The target is a UBC core domain-containing protein from Arthropoda: MAAKDVVIPRNFVLLQELEDGQKGSADGCITWGPENDSDMSLSHWRAVIVGPAHTPYANHMYNVGVNCGHNYPDERPTVRFLSAIRLNGVNETTGAVDPNKYPALSRWQRHYTIKTVLMELRAAMAAVRGNARHGQQSRLATAFH

The starting binder is a 63-residue minibinder: MSNISYKNMTLADAYKLYGPYKKREGDKYYYQHTLRSGSIYRAVVEIDPKTKKAKSVEERRIN

Structure prediction before any mutation:
Amino acid sequence: MAAKDVVIPRNFVLLQELEDGQKGSADGCITWGPENDSDMSLSHWRAVIVGPAHTPYANHMYNVGVNCGHNYPDERPTVRFLSAIRLNGVNETTGAVDPNKYPALSRWQRHYTIKTVLMELRAAMAAVRGNARHGQQSRLATAFH
Amino acid sequence: MSNISYKNMTLADAYKLYGPYKKREGDKYYYQHTLRSGSIYRAVVEIDPKTKKAKSVEERRIN
Repeated sequence: MAAKDVVIPRNFVLLQELEDGQKGSADGCITWGPENDSDMSLSHWRAVIVGPAHTPYANHMYNVGVNCGHNYPDERPTVRFLSAIRLNGVNETTGAVDPNKYPALSRWQRHYTIKTVLMELRAAMAAVRGNARHGQQSRLATAFH
Repeated sequence: MSNISYKNMTLADAYKLYGPYKKREGDKYYYQHTLRSGSIYRAVVEIDPKTKKAKSVEERRIN
């Protein structure tokens, strides 16, 4: 059966995502929640991605900022790594995620969620081969602030 | 410009955030939605009739 288009207003969409975030992902490797719990617009979100095992990101947790604008979910969110990371499509200086490098962002659909984006970012991390310093956080990498 | 403040919210802003209201009592506009979890959330926006901007906004679960 094809999914029906149900237009849920922006803040109620984000309230659903808030409730989903209290549960976290099934494997516990991704969490998300509002950055400021008094912000009624639910625009600014903070997430944590656990670095996948057997990658350069192993044994680290990565903080990610997600901004849901006024037209969310009709428009994609913006995403920025707050932790230092070397990952394709992520600006090493600012942490900004280039939406053209991630299908969940470049081909955004209104039924996608914050979780959808975080899972795609983690999948990209999981696909990195080798043991280089890509996933390790260092003082030098975080000094871009 | 960052977040919409309660004192700057217009009915057009409320529509963008909450959709069409379910009920109006004078200057109070009631918005409600049942999430897929079964949680029912209500937003109540009270508009100042002189400025046409919100005097208060309350958003809470009601069940």

All structures and outcomes here are computed predictions of the binding interface, not measurements.

## Trial 1

The starting binder is the first template, the best design so far, on which swaps are made. Its Ala54 makes no lasting target contact, while Glu59 hydrogen-bonds to the target's Asn11 and lies against Met40. How do A54I and E59Q together affect complex formation?

Complex formation is predicted to be strongly favoured, and this variant becomes the template. Ile54 also makes no lasting contact. Gln59 keeps the old contacts, reaches the target's Leu15 and hydrogen-bonds to the Met40 backbone. Its amide can donate a hydrogen bond where a carboxylate cannot, a plausible reason, though this pair does not isolate it.

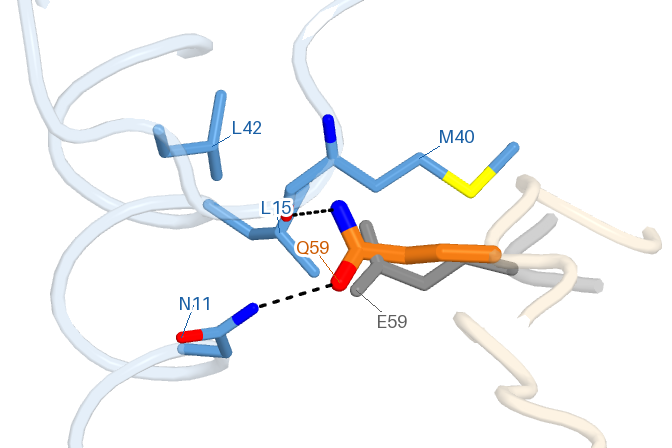
E59Q near the target's Asn11, Leu15, Met40 and Leu42, with the old side chain gray, the new one orange and target residues blue. These views use one predicted model apiece and draw its polar contacts as dashes; some don't hold up in repeat predictions, and the text doesn't count them.

## Trial 2

The binder's Gln32 only grazes the target's Phe12. The Q32M variant and the template bind about equally: true or false?

True, as predicted, and the template stays. Met32 also just grazes the ring, probably too lightly for a nonpolar side chain to help.

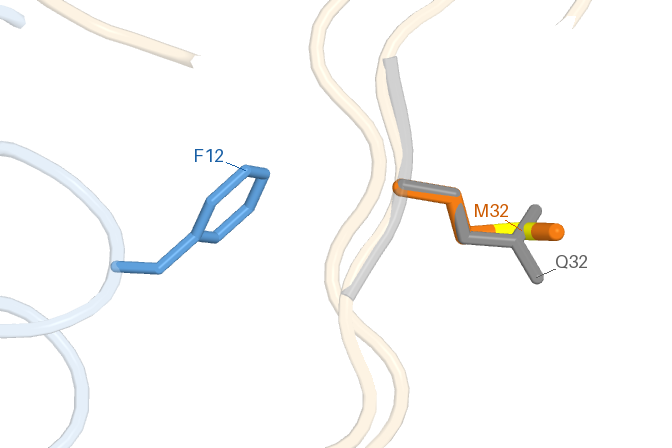
Q32M beside the target's Phe12.

## Trial 3

The binder's Leu35 rests against the target's helix at Leu15, Gln16 and Glu19. Does L35G bring stronger binding?

No, predicted binding weakens sharply, and the swap is dropped. Gly35 only brushes the target's Gln16, and the binder shifts. Its Arg36 loses hold of Gln16 and its Ser37 of Glu19, and new contacts elsewhere do not compensate. Leucine's bulk probably seats the neighbouring loop.

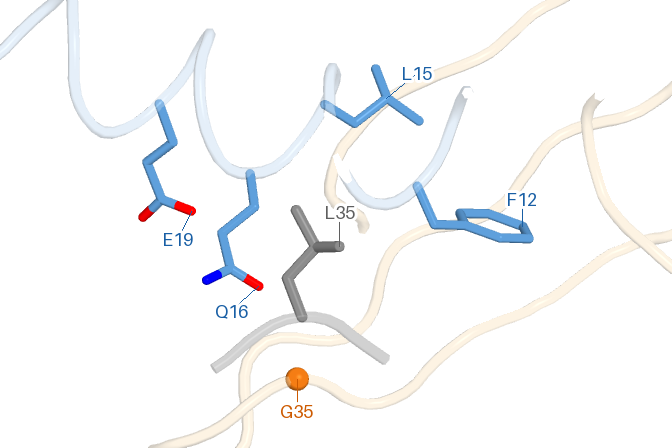
L35G with the target's Phe12, Leu15, Gln16 and Glu19.

## Trial 4

The binder's Arg36 lies along the target's Gln16, bonds to it through the backbone and forms a salt bridge with Asp20. The binder's Val57 skims the target's Met40. What do R36S and V57L do to recognition?

Predicted recognition is essentially the same, so neither is kept. Ser36 loses the salt bridge but keeps the backbone bond and adds a hydrogen bond to Gln16, while Leu57 sits more fully against Met40. Gains may offset losses, or the bridge may matter little.

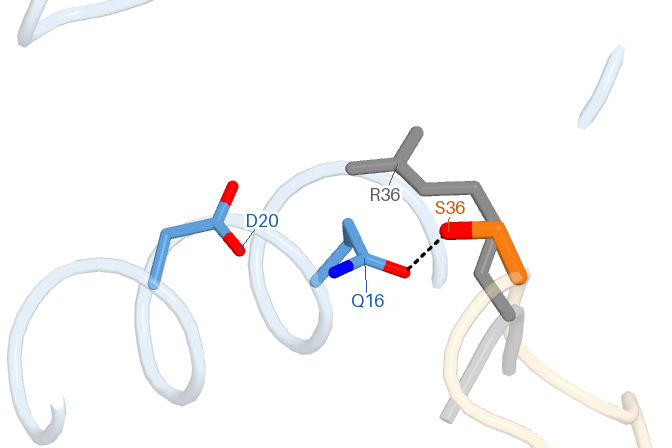
R36S with the target's Gln16 and Asp20.

## Trial 5

The binder's Ser39 hydrogen-bonds to the target's Glu19. Does S39K make a weaker binder?

Yes, it is predicted to be weaker, and serine stays. Lys39 forms a salt bridge with Glu19, but the binder's Tyr41 loses its hydrogen bond to that residue. The long side chain may disturb an arrangement that suits hydroxyl groups.

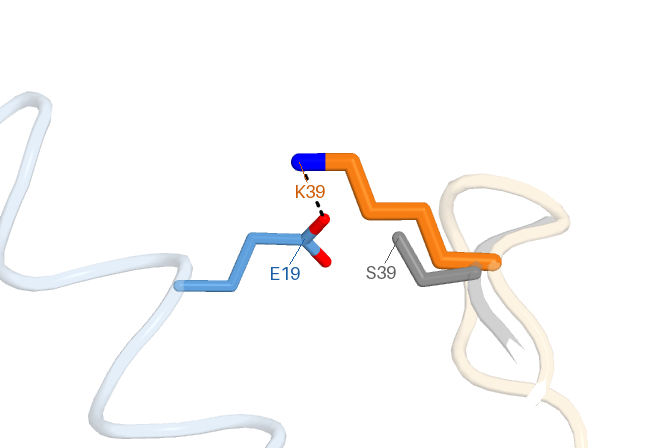
S39K beside the target's Glu19.

## Trial 6

The binder's Tyr18 hydrogen-bonds to the target's Asn11 and nestles against it and Phe12, while the binder's Arg36 holds the target's Gln16 and Asp20. What happens to complex formation with Y18E and R36N?

It is predicted to be strongly disfavoured, and both swaps are dropped. No reliable bound arrangement emerges, so new contacts cannot be read. Since Arg36 was replaceable in trial 4, putting a charge in place of the aromatic ring is the likelier cause.

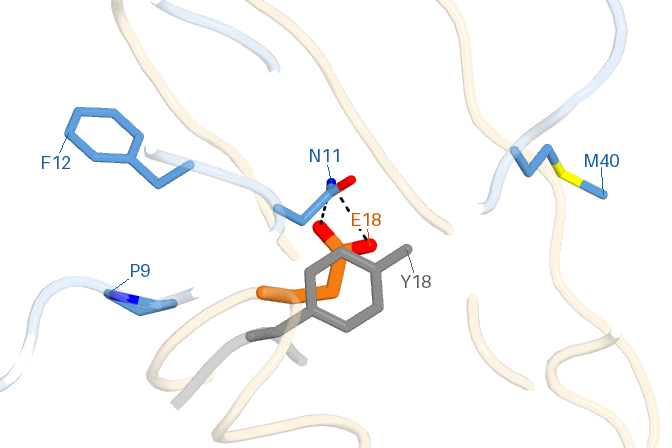
Y18E with the target's Pro9, Asn11, Phe12 and Met40.

## Trial 7

The binder's Leu17 touches the target's Asn11 and makes backbone hydrogen bonds with Arg10 and Asn11. The binder's Glu58 has no lasting contact. With L17D and E58D, binding stays about equal: true or false?

False; the variant is predicted to bind better and becomes the template. Asp17 keeps the Asn11 contacts but loses the backbone bond to Arg10, and Asp58 makes no lasting contact. These contacts do not explain the gain, and neither swap can be credited alone.

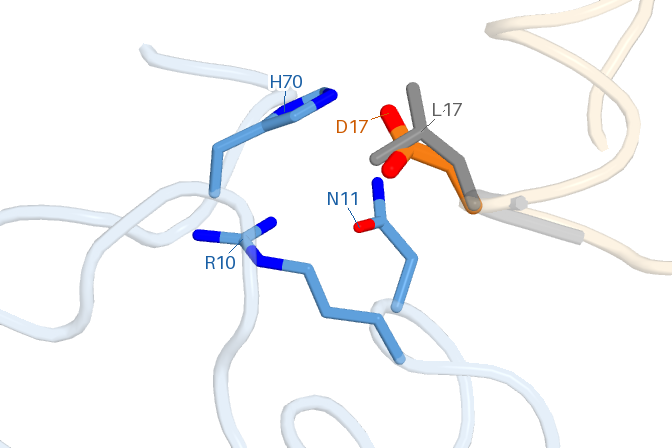
L17D with the target's Arg10, Asn11 and His70.

## Trial 8

The binder's Ser5 lightly touches the target's Asp39 and Ser41, and its Ile54 has no steady partner. Do S5D and I54A strengthen binding?

No, predicted binding matches the template, which stays. Neither new residue holds the target, although the binder's Tyr6 gains a hydrogen bond to the target's Met40 backbone.

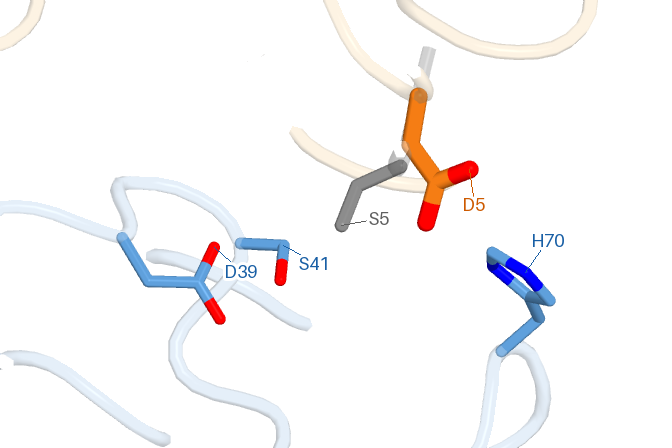
S5D with the target's Asp39, Ser41 and His70.

## Trial 9

The binder's Gly19, in a loop just after its helix, grazes the target's Pro9. How does G19F affect recognition?

Predicted recognition suffers badly, and glycine stays. The model finds no dependable placement for the binder. The ring may crowd the target, or the loop may need a backbone shape that glycine adopts more easily.

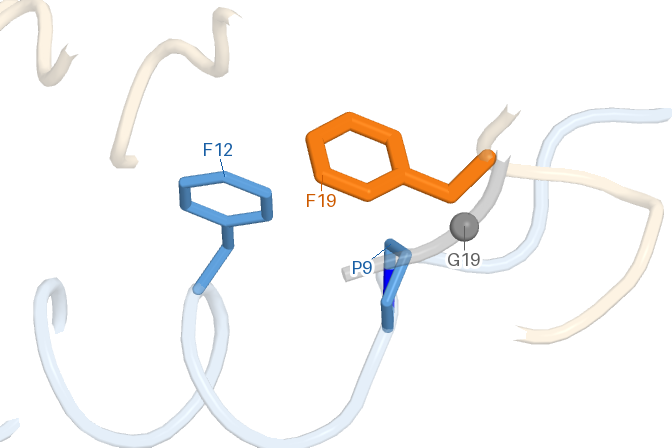
G19F, laid onto the template's pose, near the target's Pro9 and Phe12.

## Trial 10

The binder's Ile54 sits in a loop without steady target contact. Does I54A alone make a weaker binder?

It is predicted to be equivalent, and the template keeps Ile54. Ala54 makes no steady contact either. Undoing this half of trial 1 costs nothing evident, which suggests that E59Q supplied that gain.

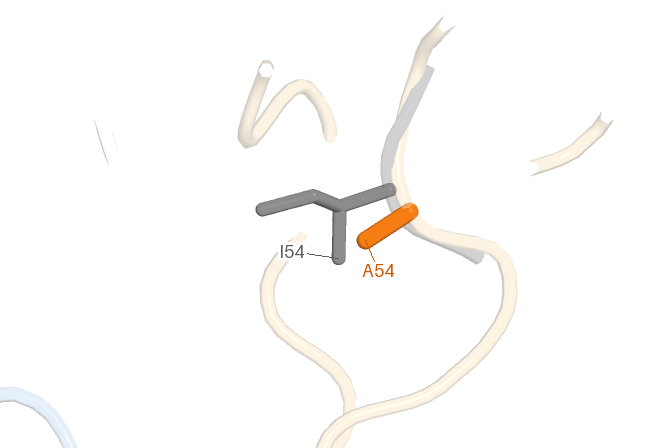
I54A, with no target residue close enough to draw.

## Trial 11

The binder's Tyr6 leans on the target's Met40, and its Lys16 hydrogen-bonds to the target's Asn71. How does complex formation respond to Y6W and K16L?

It is predicted to be disfavoured, so neither is kept. Trp6 loses steady contact, and Leu16, whose side chain cannot hydrogen-bond, only skims the target's Pro9 and Arg10. Either loss could be responsible.

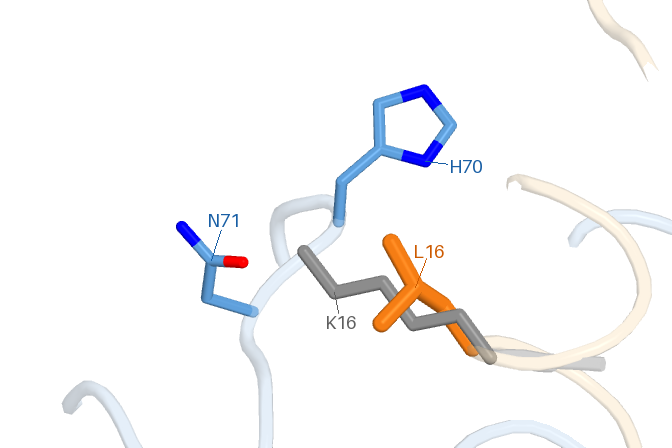
K16L with the target's His70 and Asn71.

## Trial 12

In this template, Ile4 has no lasting contact, while Asp17 touches the target's Asn11 and bonds to it backbone to backbone. A variant with I4E and D17L binds about equally: true or false?

True, by prediction, and the template stays. Glu4 finds no partner, and Leu17 keeps the Asn11 contacts, though the binder's Lys16 loses its bond to the target's Asn71. Either side chain can support a backbone bond, and the result casts doubt on Asp17 alone explaining trial 7.

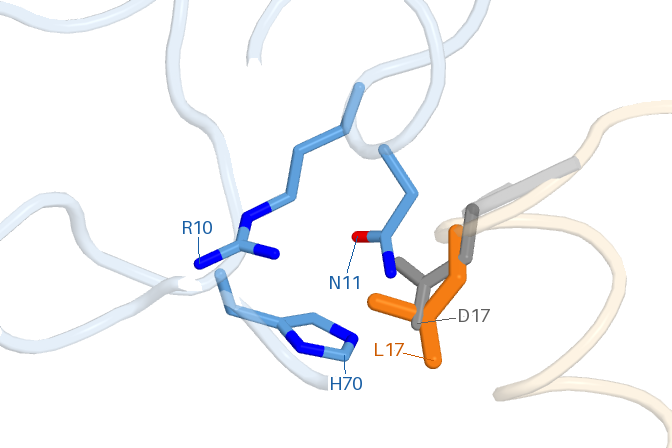
D17L with the target's Arg10, Asn11 and His70.

## Trial 13

The binder's Gln32 sits at the fringe of the target's Phe12. Does Q32E bring stronger binding?

No, predicted binding is level with the template, and glutamine stays. Glu32 brushes Phe12 just as glutamine and methionine do, so this position seems too peripheral for its chemistry to matter.

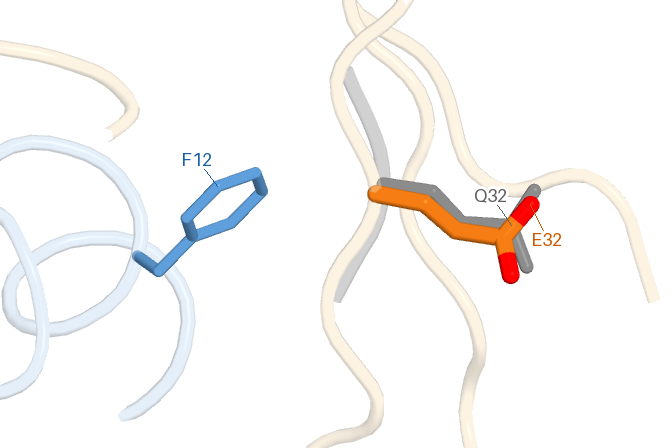
Q32E beside the target's Phe12.

## Trial 14

The binder's Leu35 covers the target's Leu15, Gln16 and Glu19. What does L35S do to recognition?

Recognition is predicted to suffer, and leucine stays. Ser35 scarcely reaches Gln16. The binder's Arg36 loses its salt bridge to the target's Asp20, and Ser37 its bond to Glu19, although the binder's Arg61 now pairs with Glu19. Like glycine, serine seems too small to fill this space.

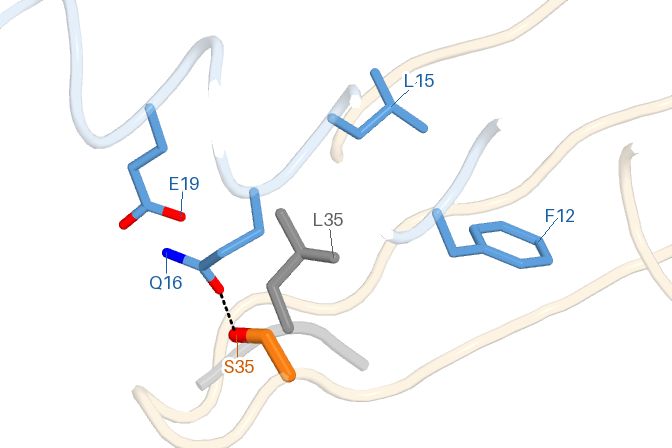
L35S with the target's Phe12, Leu15, Gln16 and Glu19.

## Trial 15

The binder's Ser5 makes glancing contact with the target's Asp39 and Ser41. Does S5D alone make a weaker binder?

It is predicted to be stronger, in fact, and becomes the template. Asp5 has no steady contact, but the binder's Ile4 settles against the target's His70, and its Lys16 gains a backbone bond with the target's Arg10. The binder's Gln59 no longer leans on the target's Met40. The benefit may be indirect, and it is uncertain because the same swap gave no gain alongside I54A.

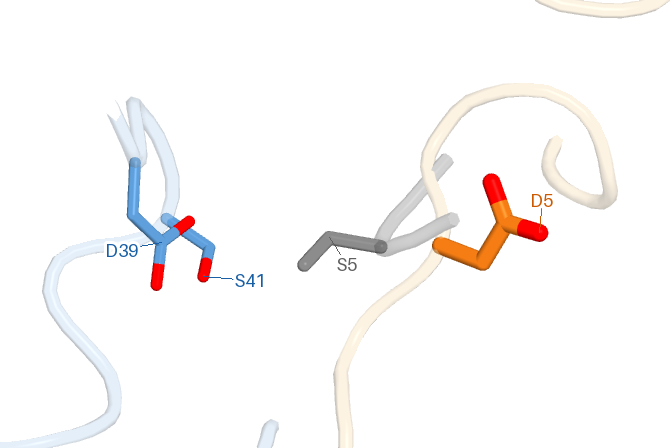
S5D with the target's Asp39 and Ser41.

## Trial 16

The binder's Asp17 holds the target's Asn11 and now hydrogen-bonds to His70. The binder's Tyr18 bonds to Asn11 and rests against it and Phe12. How do D17Q and Y18H affect complex formation?

It is predicted to be strongly disfavoured, and both are dropped. No trustworthy bound structure emerges. Position 17 has accepted both leucine and aspartate, whereas both variants lacking Tyr18 fare very poorly. The smaller, more polar histidine ring is therefore the main suspect, though Tyr18 is never swapped alone.

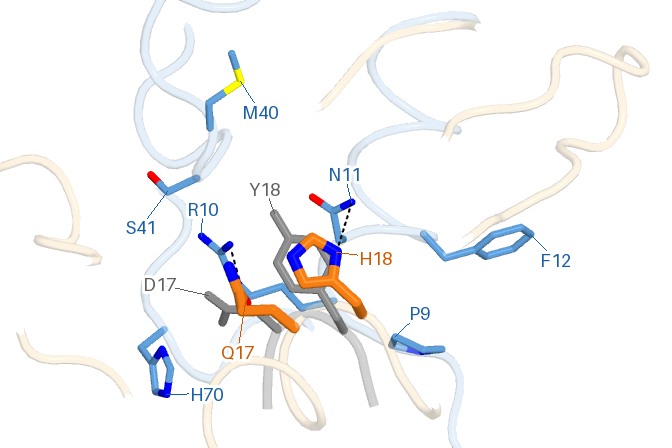
D17Q and Y18H with the target's Pro9, Arg10, Asn11, Phe12, Met40, Ser41 and His70.

## What this target wants

The best design carries S5D, L17D, A54I, E58D and E59Q, and is predicted to bind far better than the start: MSNIDYKNMTLADAYKDYGPYKKREGDKYYYQHTLRSGSIYRAVVEIDPKTKKIKSVDQRRIN

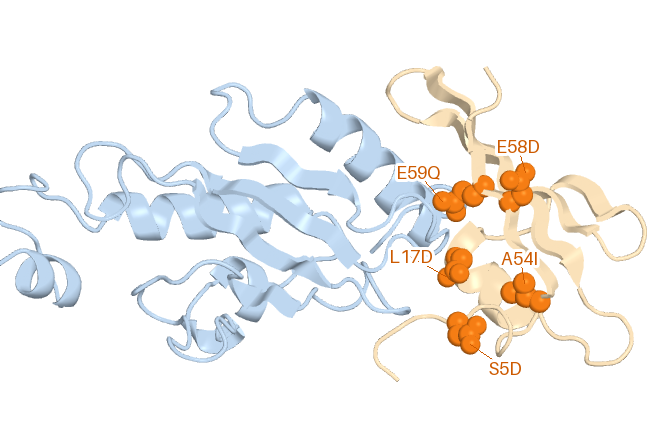
The final complex, with the target pale blue, the binder pale orange and side chains that differ from the start as orange spheres.

The predictions favour a binder that covers the target's helix from Asn11 to Asp20. At one end, they favour binder Tyr18 against the target's Asn11 and Phe12, glycine at binder position 19, and a neutral amide at 59 bonding to the target's Asn11 and Met40 backbone. Further along, they favour a bulky nonpolar residue like leucine at binder position 35, with the hydroxyls of Ser37, Ser39 and Tyr41 around the target's Glu19.

Binder Tyr6 and Lys16 are worth keeping as a pair, beside the target's Met40 and Asn71. Aspartates at binder positions 5, 17 and 58 accompany predicted gains for less clear reasons, while 32 and 54 tolerate the swaps tried.

The predictions argue against shrinking Leu35, putting a large ring at 19, trading Ser39 for lysine to gain a salt bridge and, probably, replacing Tyr18.